# Mutating a nanobody against a Sulfurimonas cyclic nucleotide-binding domain

Target, a cyclic nucleotide-binding domain-containing protein from Sulfurimonas: MDMSVFEFYDKLEQPAKDFLKMRLHPVEAPADTLLFNQGDVCDSVLFLTSGEIKLTKQTEDNQEELLYTLQAGKQCIVNTASTLSQTPAIATATSTTDITGYILDMYSLQDLTKRSEPYMNYIFSIYTLDCKN

Starting nanobody, numbered sequentially like the target: EVQLVESGGGLVQPGGSLRLSCAASGFLFSLYKMAWFRQAPGKEREFVAESRSSGNPNYGASVVGRFTMSRDDSKNTVYLQMNSLRAEDTAVYYCAAATAFGRISQASYWGQGTLVTVSS

All structures and outcomes here are computed predictions, not laboratory measurements.

## 1. L31H/G102Y

The binder's Leu31 (CDR1) grazes target Val27 and Thr33 to Leu35, while Gly102 (CDR3) grazes Val41 to Asp43. Is L31H/G102Y predicted to bind more strongly, more weakly or the same?

Result: Far more weakly, so the starting design remains the incumbent, the best so far. No reliable binding arrangement emerges. Tyrosine may crowd the site, but histidine could share the blame.

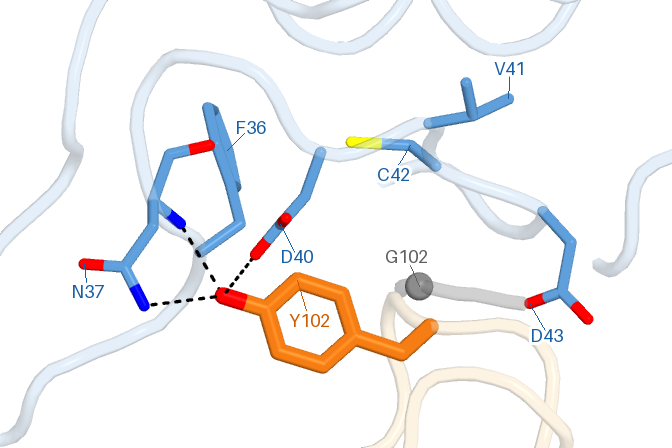
G102Y near target Phe36 and Asp40 to Asp43, with the old side chain gray, the new orange and target residues blue. The close-ups each come from a single predicted structure, whose polar contacts are dashed; a bond that most other predictions lack is treated as absent in the text.

## 2. F101L/G102V

In CDR3, Phe101 lies against target Leu35, Phe36, Ser44, Val45, Leu46 and Ile103, while Gly102 has no side chain to offer. Is predicted binding preserved, improved or reduced by F101L/G102V?

Result: Improved, and this becomes the incumbent. Leu101 keeps those neighbors except Leu35 and adds a backbone hydrogen bond with Ser44 to the one with Asp43. Val102 reaches target Phe36 and Asp40, though binder Leu28 leaves Ala29. Leucine may seat the loop better, and valine may fill empty space.

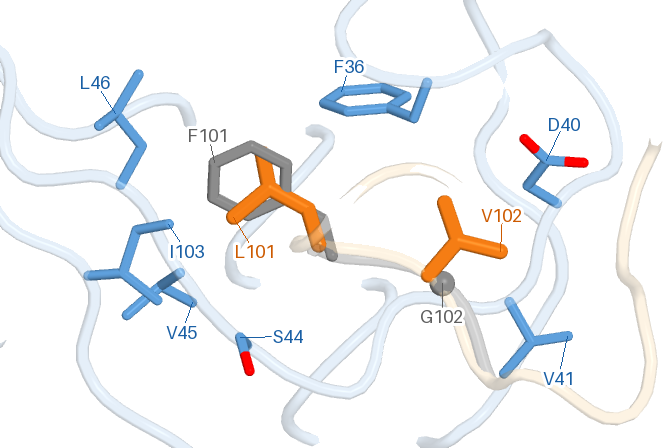
F101L/G102V with target Phe36, Asp40, Ser44, Leu46 and Ile103.

## 3. T99I/A100W

In CDR3, Thr99 hydrogen-bonds to the target's Leu35 backbone, and Ala100 brushes Asp43, Ser44 and Ile103. Which is expected to bind more tightly, T99I/A100W or the incumbent?

Result: Neither, so the incumbent stays. Ile99 rests on target Leu34 and Leu35, and Trp100 covers Val27, Ala29, Leu35 and Ile103. The extra hydrophobic burial may be offset by losing Thr99's hydrogen bond and Leu101's bond with Ser44.

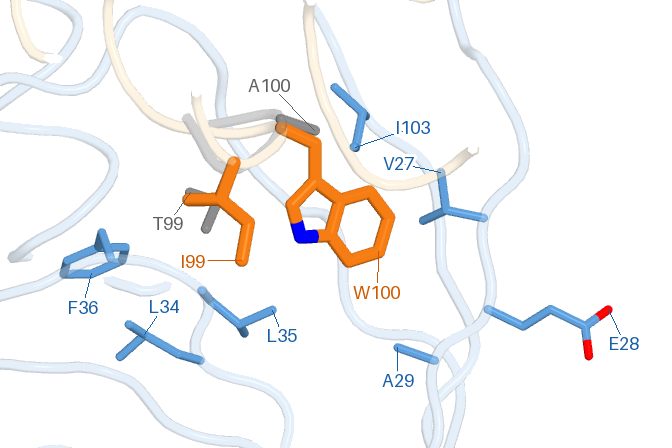
T99I/A100W with target Val27, Ala29, Leu34, Leu35 and Ile103.

## 4. R52Y/V102N

The binder's Arg52 (CDR2) forms a salt bridge with target Asp43 and a hydrogen bond to Ser44. Val102 touches Phe36 and Asp40. Does R52Y/V102N reduce predicted binding?

Result: Yes, and it is dropped. Tyr52 meets target His25 instead, while Asn102 hydrogen-bonds to Asp40 but leaves Phe36. These new contacts apparently cannot replace a charge pair and nonpolar packing.

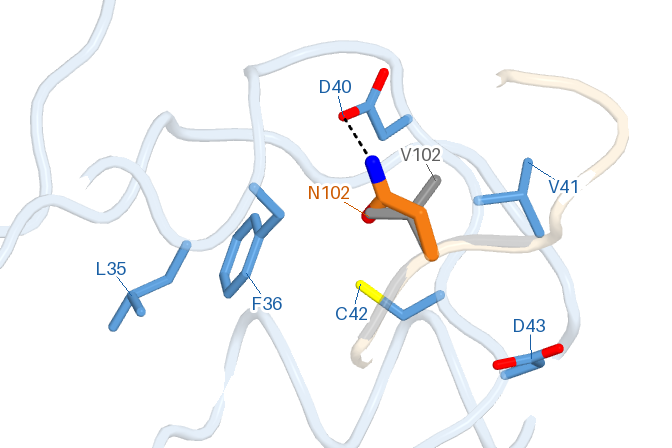
V102N among target Phe36, Asp40, Val41 and Asp43.

## 5. L31P/L101Y

The binder's Leu31 now touches target Ala29, and Leu101 fills the pocket lined by Phe36, Ser44 to Leu46 and Ile103. Does L31P/L101Y make the modelled association less stable?

Result: Yes, so the incumbent stays. Pro31 touches target Val27. Tyr101 reaches Leu35 but loses Phe36, Ser44 and Val45, suggesting a poor fit for its hydroxyl-bearing ring. Proline may also strain CDR1.

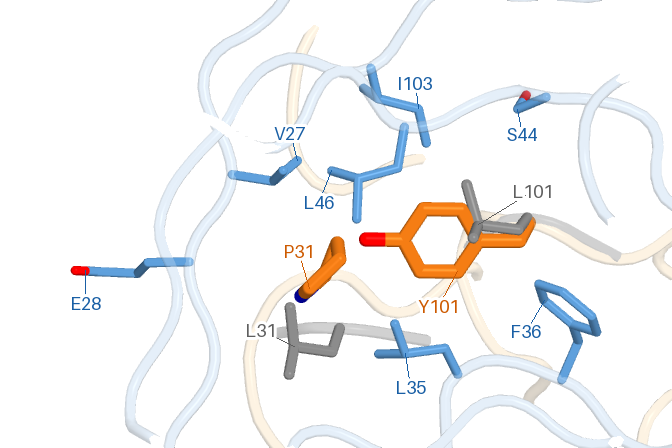
L31P/L101Y with target Val27, Leu35, Phe36, Leu46 and Ile103.

## 6. K33S/R52H

The binder's Lys33 (CDR1) and Arg52 both form salt bridges with target Asp43. Is K33S/R52H predicted to bind more tightly than the incumbent?

Result: No, less tightly, and it is discarded. Neither replacement holds a lasting target contact. Both are shorter and largely uncharged, which probably leaves Asp43 without its positive partners.

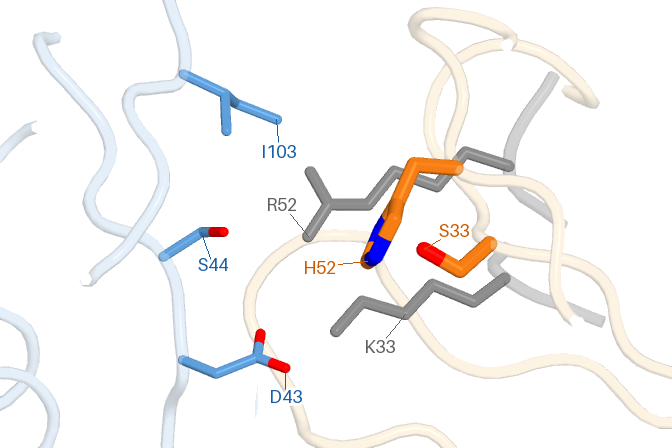
K33S/R52H near target Asp43, Ser44 and Ile103.

## 7. L31I/A100S

The binder's Leu31 rests on target Ala29, and Ala100 skims Asp43, Ser44 and Ile103. Does L31I/A100S count as a stronger, weaker or unchanged binder in the prediction?

Result: Unchanged, and it is not kept. Ile31 adds target Val27, the Ser100 backbone hydrogen-bonds to Ser44, and binder Phe29 and Ser30 reach Pro30 and Glu28, respectively. These added contacts bring no evident benefit.

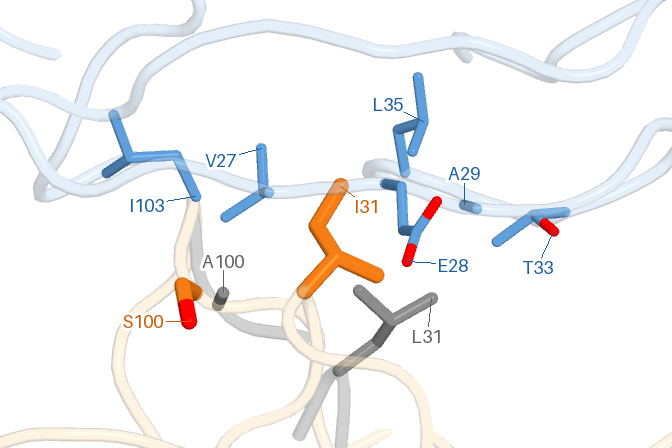
L31I/A100S with target Val27, Ala29, Leu35 and Ile103.

## 8. A100Y/L101R

The binder's Ala100 makes only glancing contact, while Leu101 occupies the pocket between target Phe36 and Leu46. Does A100Y/L101R preserve, improve or reduce expected binding?

Result: It reduces it greatly and is dropped. No dependable complex is predicted. Since bulky tryptophan was tolerated at 100, the likelier cause is arginine's charge in a largely nonpolar pocket.

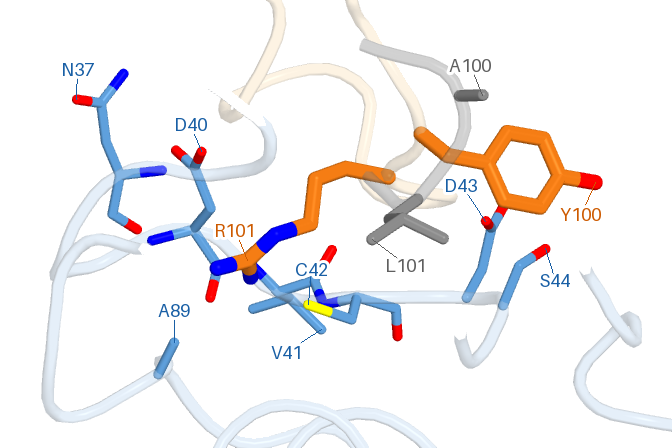
A100Y/L101R laid onto the earlier design's pose, near target Asp40 to Ser44.

## 9. A100W/L101V

Again the binder's Ala100 sits lightly on the surface, and Leu101 reaches target Val45, Leu46 and Ile103. Which has the tighter predicted binding, A100W/L101V or the incumbent?

Result: The incumbent, which stays. Trp100 spreads over target Val27, Leu35, Leu46 and Ile103. Val101 keeps its backbone bonds but touches only Phe36 and Ser44. Valine seems too short, and neighboring bulk does not compensate.

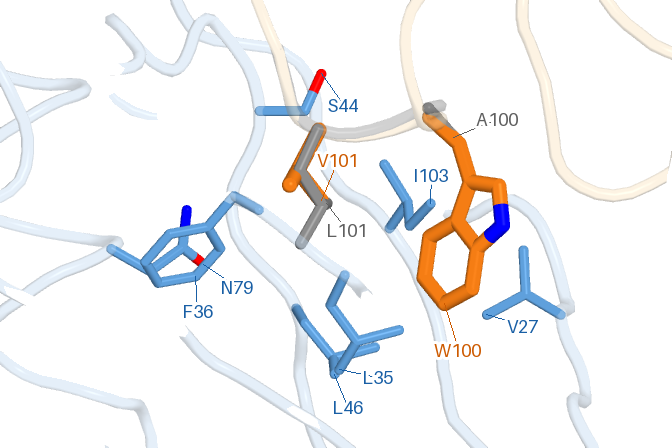
A100W/L101V with target Val27, Leu35, Phe36, Ser44, Leu46 and Ile103.

## 10. L31T/S108G

The binder's Leu31 contacts target Ala29, and Ser108 (CDR3) just brushes Asn37. Is L31T/S108G expected to reduce binding?

Result: No, binding holds, and the incumbent stays. Thr31 shifts to target Thr33, and Gly108 makes no persistent contact. Neither original side chain seems to contribute much.

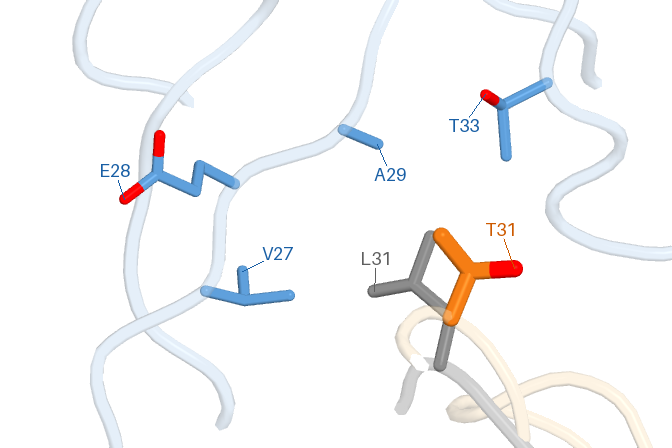
L31T beside target Val27, Glu28, Ala29 and Thr33.

## 11. S54G/L101G

The binder's Ser54 (CDR2) grazes target His25, while Leu101 sits in its pocket. Does S54G/L101G destabilize the predicted association?

Result: Yes, severely, and it is discarded. No credible arrangement is found. Ser54 made little contact, so emptying the pocket and loosening CDR3 with glycine is the likelier explanation.

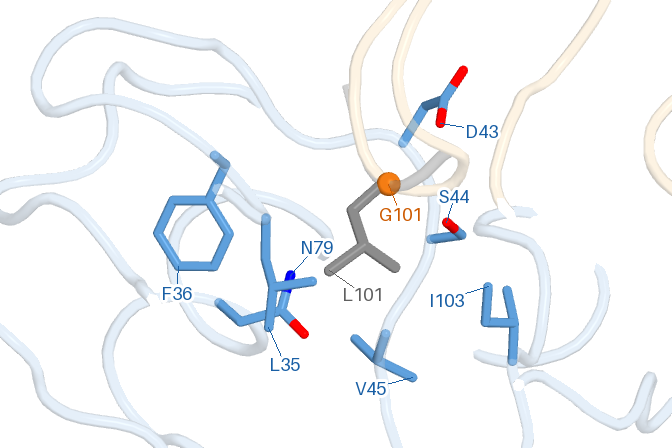
L101G with target Leu35, Phe36, Ser44, Val45 and Ile103.

## 12. L31F/Q106D

The binder's Leu31 touches target Ala29, and Gln106 (CDR3) lies against Val41, hydrogen-bonding to its backbone. Does L31F/Q106D bind more tightly than the incumbent in the prediction?

Result: Yes, and it becomes the incumbent. Phe31 settles on target Val27 and Leu35, binder Leu28 regains Ala29, and Asp106 keeps the hydrogen bond. A ring covering that hydrophobic patch is a plausible reason, though aspartate may contribute.

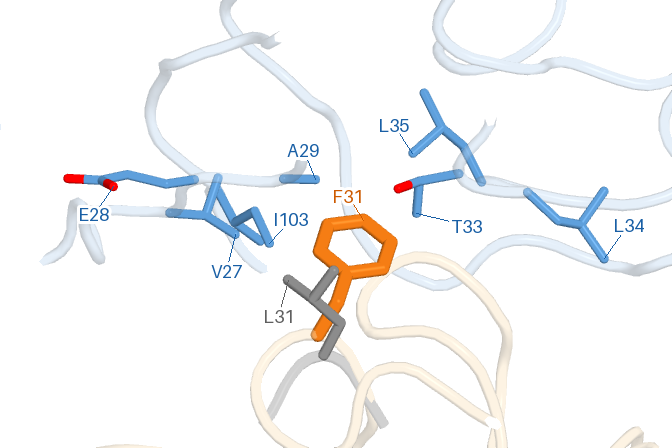
L31F with target Val27, Ala29, Leu35 and Ile103.

## 13. F31M/L101S

The binder's Phe31 covers target Val27 and Leu35, and Leu101 fills the pocket beside Phe36. Is F31M/L101S predicted to be stronger, weaker or no different?

Result: Weaker, so it is dropped. The nanobody docks differently, with Met31 on target Leu35 and Ile103 and Ser101 merely grazing Val41. Small, polar serine probably cannot anchor the loop.

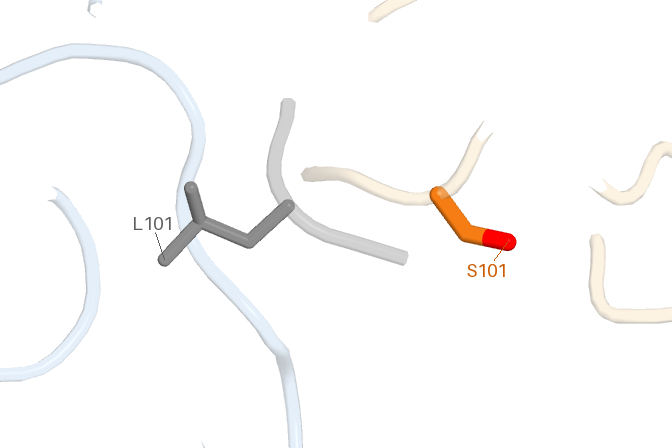
L101S, with the old binder laid onto the new pose and no target residue close enough to draw.

## 14. F31Y/D106N

The binder's Phe31 lies on target Val27 and Leu35, while Asp106 hydrogen-bonds to the Val41 backbone. Is modelled binding preserved, improved or reduced after F31Y/D106N?

Result: Reduced, and the incumbent stays. Tyr31 trades target Leu35 for Ala29, which binder Leu28 leaves, and Asn106 loses the hydrogen bond. Either mutation could be costly, despite a new bond from binder Arg103 to target Gln86.

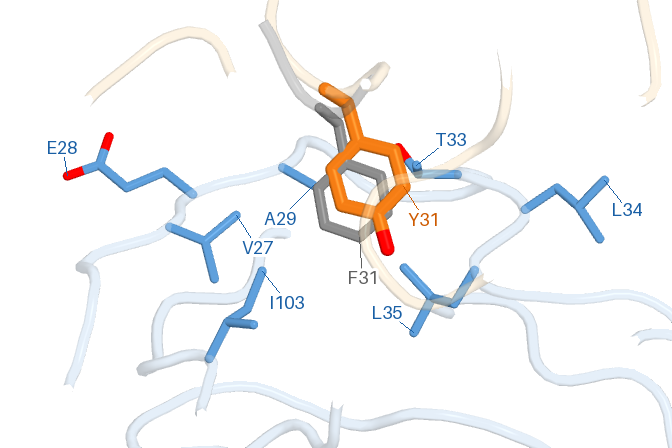
F31Y with target Val27, Ala29 and Leu35.

## 15. L28I/F31Y

In CDR1, Leu28 touches target Ala29 and Pro30, and Phe31 touches Val27 and Leu35. Which should bind more tightly by prediction, L28I/F31Y or the incumbent?

Result: The incumbent, which stays. Ile28 keeps only target Pro30, and Tyr31 moves to Thr33. Both Tyr31 variants lose Leu35, suggesting that the hydroxyl suits this patch poorly, although neither tests it alone.

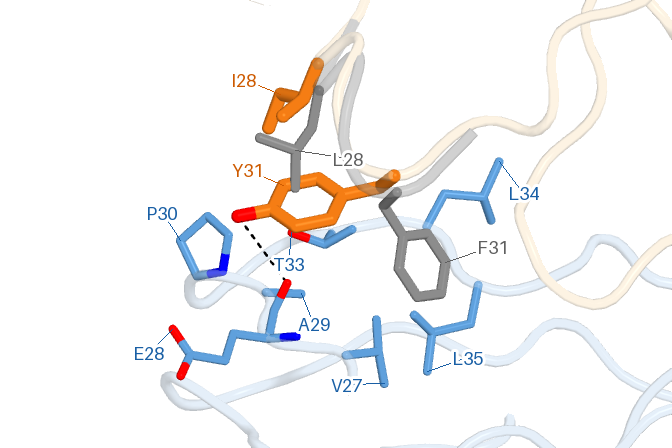
L28I/F31Y with target Val27, Ala29, Pro30, Thr33 and Leu35.

## 16. L101G/D106S

The binder's Leu101 occupies the pocket, and Asp106 bonds to the target's Val41 backbone. Does L101G/D106S lower predicted binding?

Result: Yes, and it is discarded. The nanobody shifts position, leaving Gly101 just brushing target Asp43 and Ser106 without a stable partner. Losing both attachments probably lets CDR3 slip.

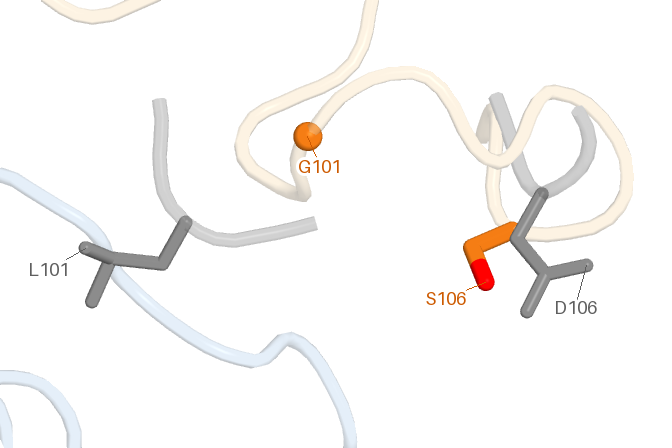
L101G/D106S, with the old binder laid onto the new pose and no target residue within drawing range.

## 17. Y32H/A100L

The binder's Tyr32 (CDR1) has no consistent target contact, and Ala100 skims Asp43, Ser44 and Ile103. Does Y32H/A100L make the computed association less stable?

Result: No, more stable, and it becomes the incumbent. Leu100 and Phe31 now both press on target Ile103. Leucine may close a hydrophobic gap without the bulk of tryptophan, which brought no gain in earlier pairings. His32 makes no steady contact, so any role it has is unexplained.

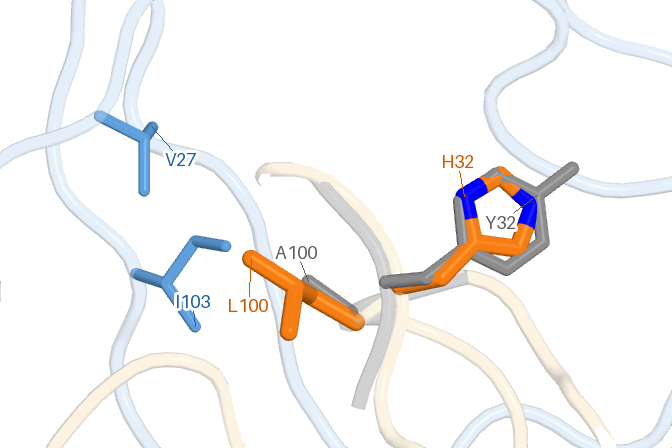
Y32H/A100L near target Val27 and Ile103.

## 18. K33R/T99S

The binder's Lys33 pairs with target Asp43, and Thr99 both touches Leu35 and hydrogen-bonds to its backbone. Is K33R/T99S expected to bind more tightly than the incumbent?

Result: No, less tightly, so it is dropped. The salt bridge and hydrogen bond survive, but Ser99 no longer packs against Leu35. Threonine's methyl group may matter, or arginine may fit less well.

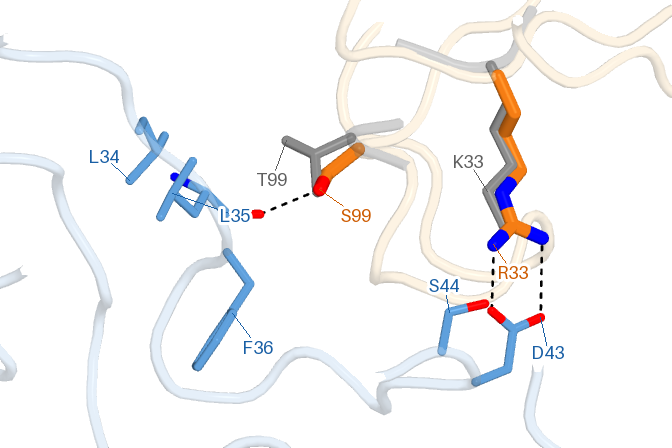
K33R/T99S with target Leu35, Phe36 and Asp43.

## What this target wants

The best design is variant 17, which carries L31F/Y32H/A100L/F101L/G102V/Q106D and is predicted to bind far better than the start.

Final sequence: EVQLVESGGGLVQPGGSLRLSCAASGFLFSFHKMAWFRQAPGKEREFVAESRSSGNPNYGASVVGRFTMSRDDSKNTVYLQMNSLRAEDTAVYYCAAATLLVRISDASYWGQGTLVTVSS

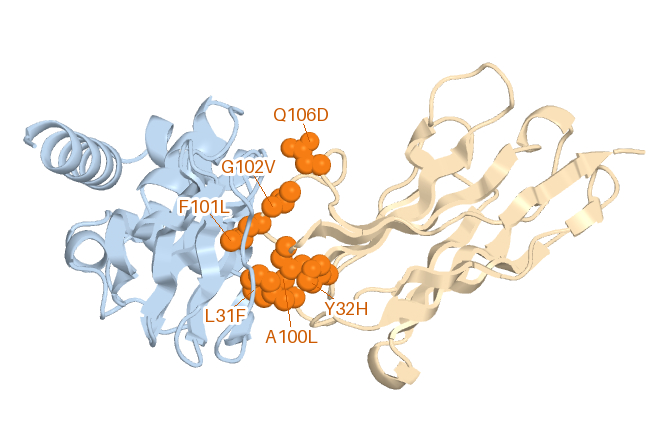
The whole final complex, target pale blue and binder pale orange, with side chains that differ from the start as orange spheres.

The predictions favor leucine at binder position 101, filling the pocket of target Phe36, Val45, Leu46 and Ile103 while its backbone bonds with Asp43 and Ser44. Around it, they favor nonpolar side chains: Val102 on target Phe36, Leu100 on Ile103, Phe31 across Val27, Leu35 and Ile103, and Leu28 on Ala29.

The favored polar contacts are binder Lys33 with target Asp43, Thr99 with the Leu35 backbone, and Arg103 and Asp106 with the Val41 backbone, although Asp106 sits near like-charged Asp40. Arg52 also seems worth keeping, though its salt bridge is not evident in the final model.

The predictions disfavor smaller, polar or charged residues at 101, tyrosine at 31, and stripping the positive charges near target Asp43. Because mutations came in pairs, each single-position preference remains an inference.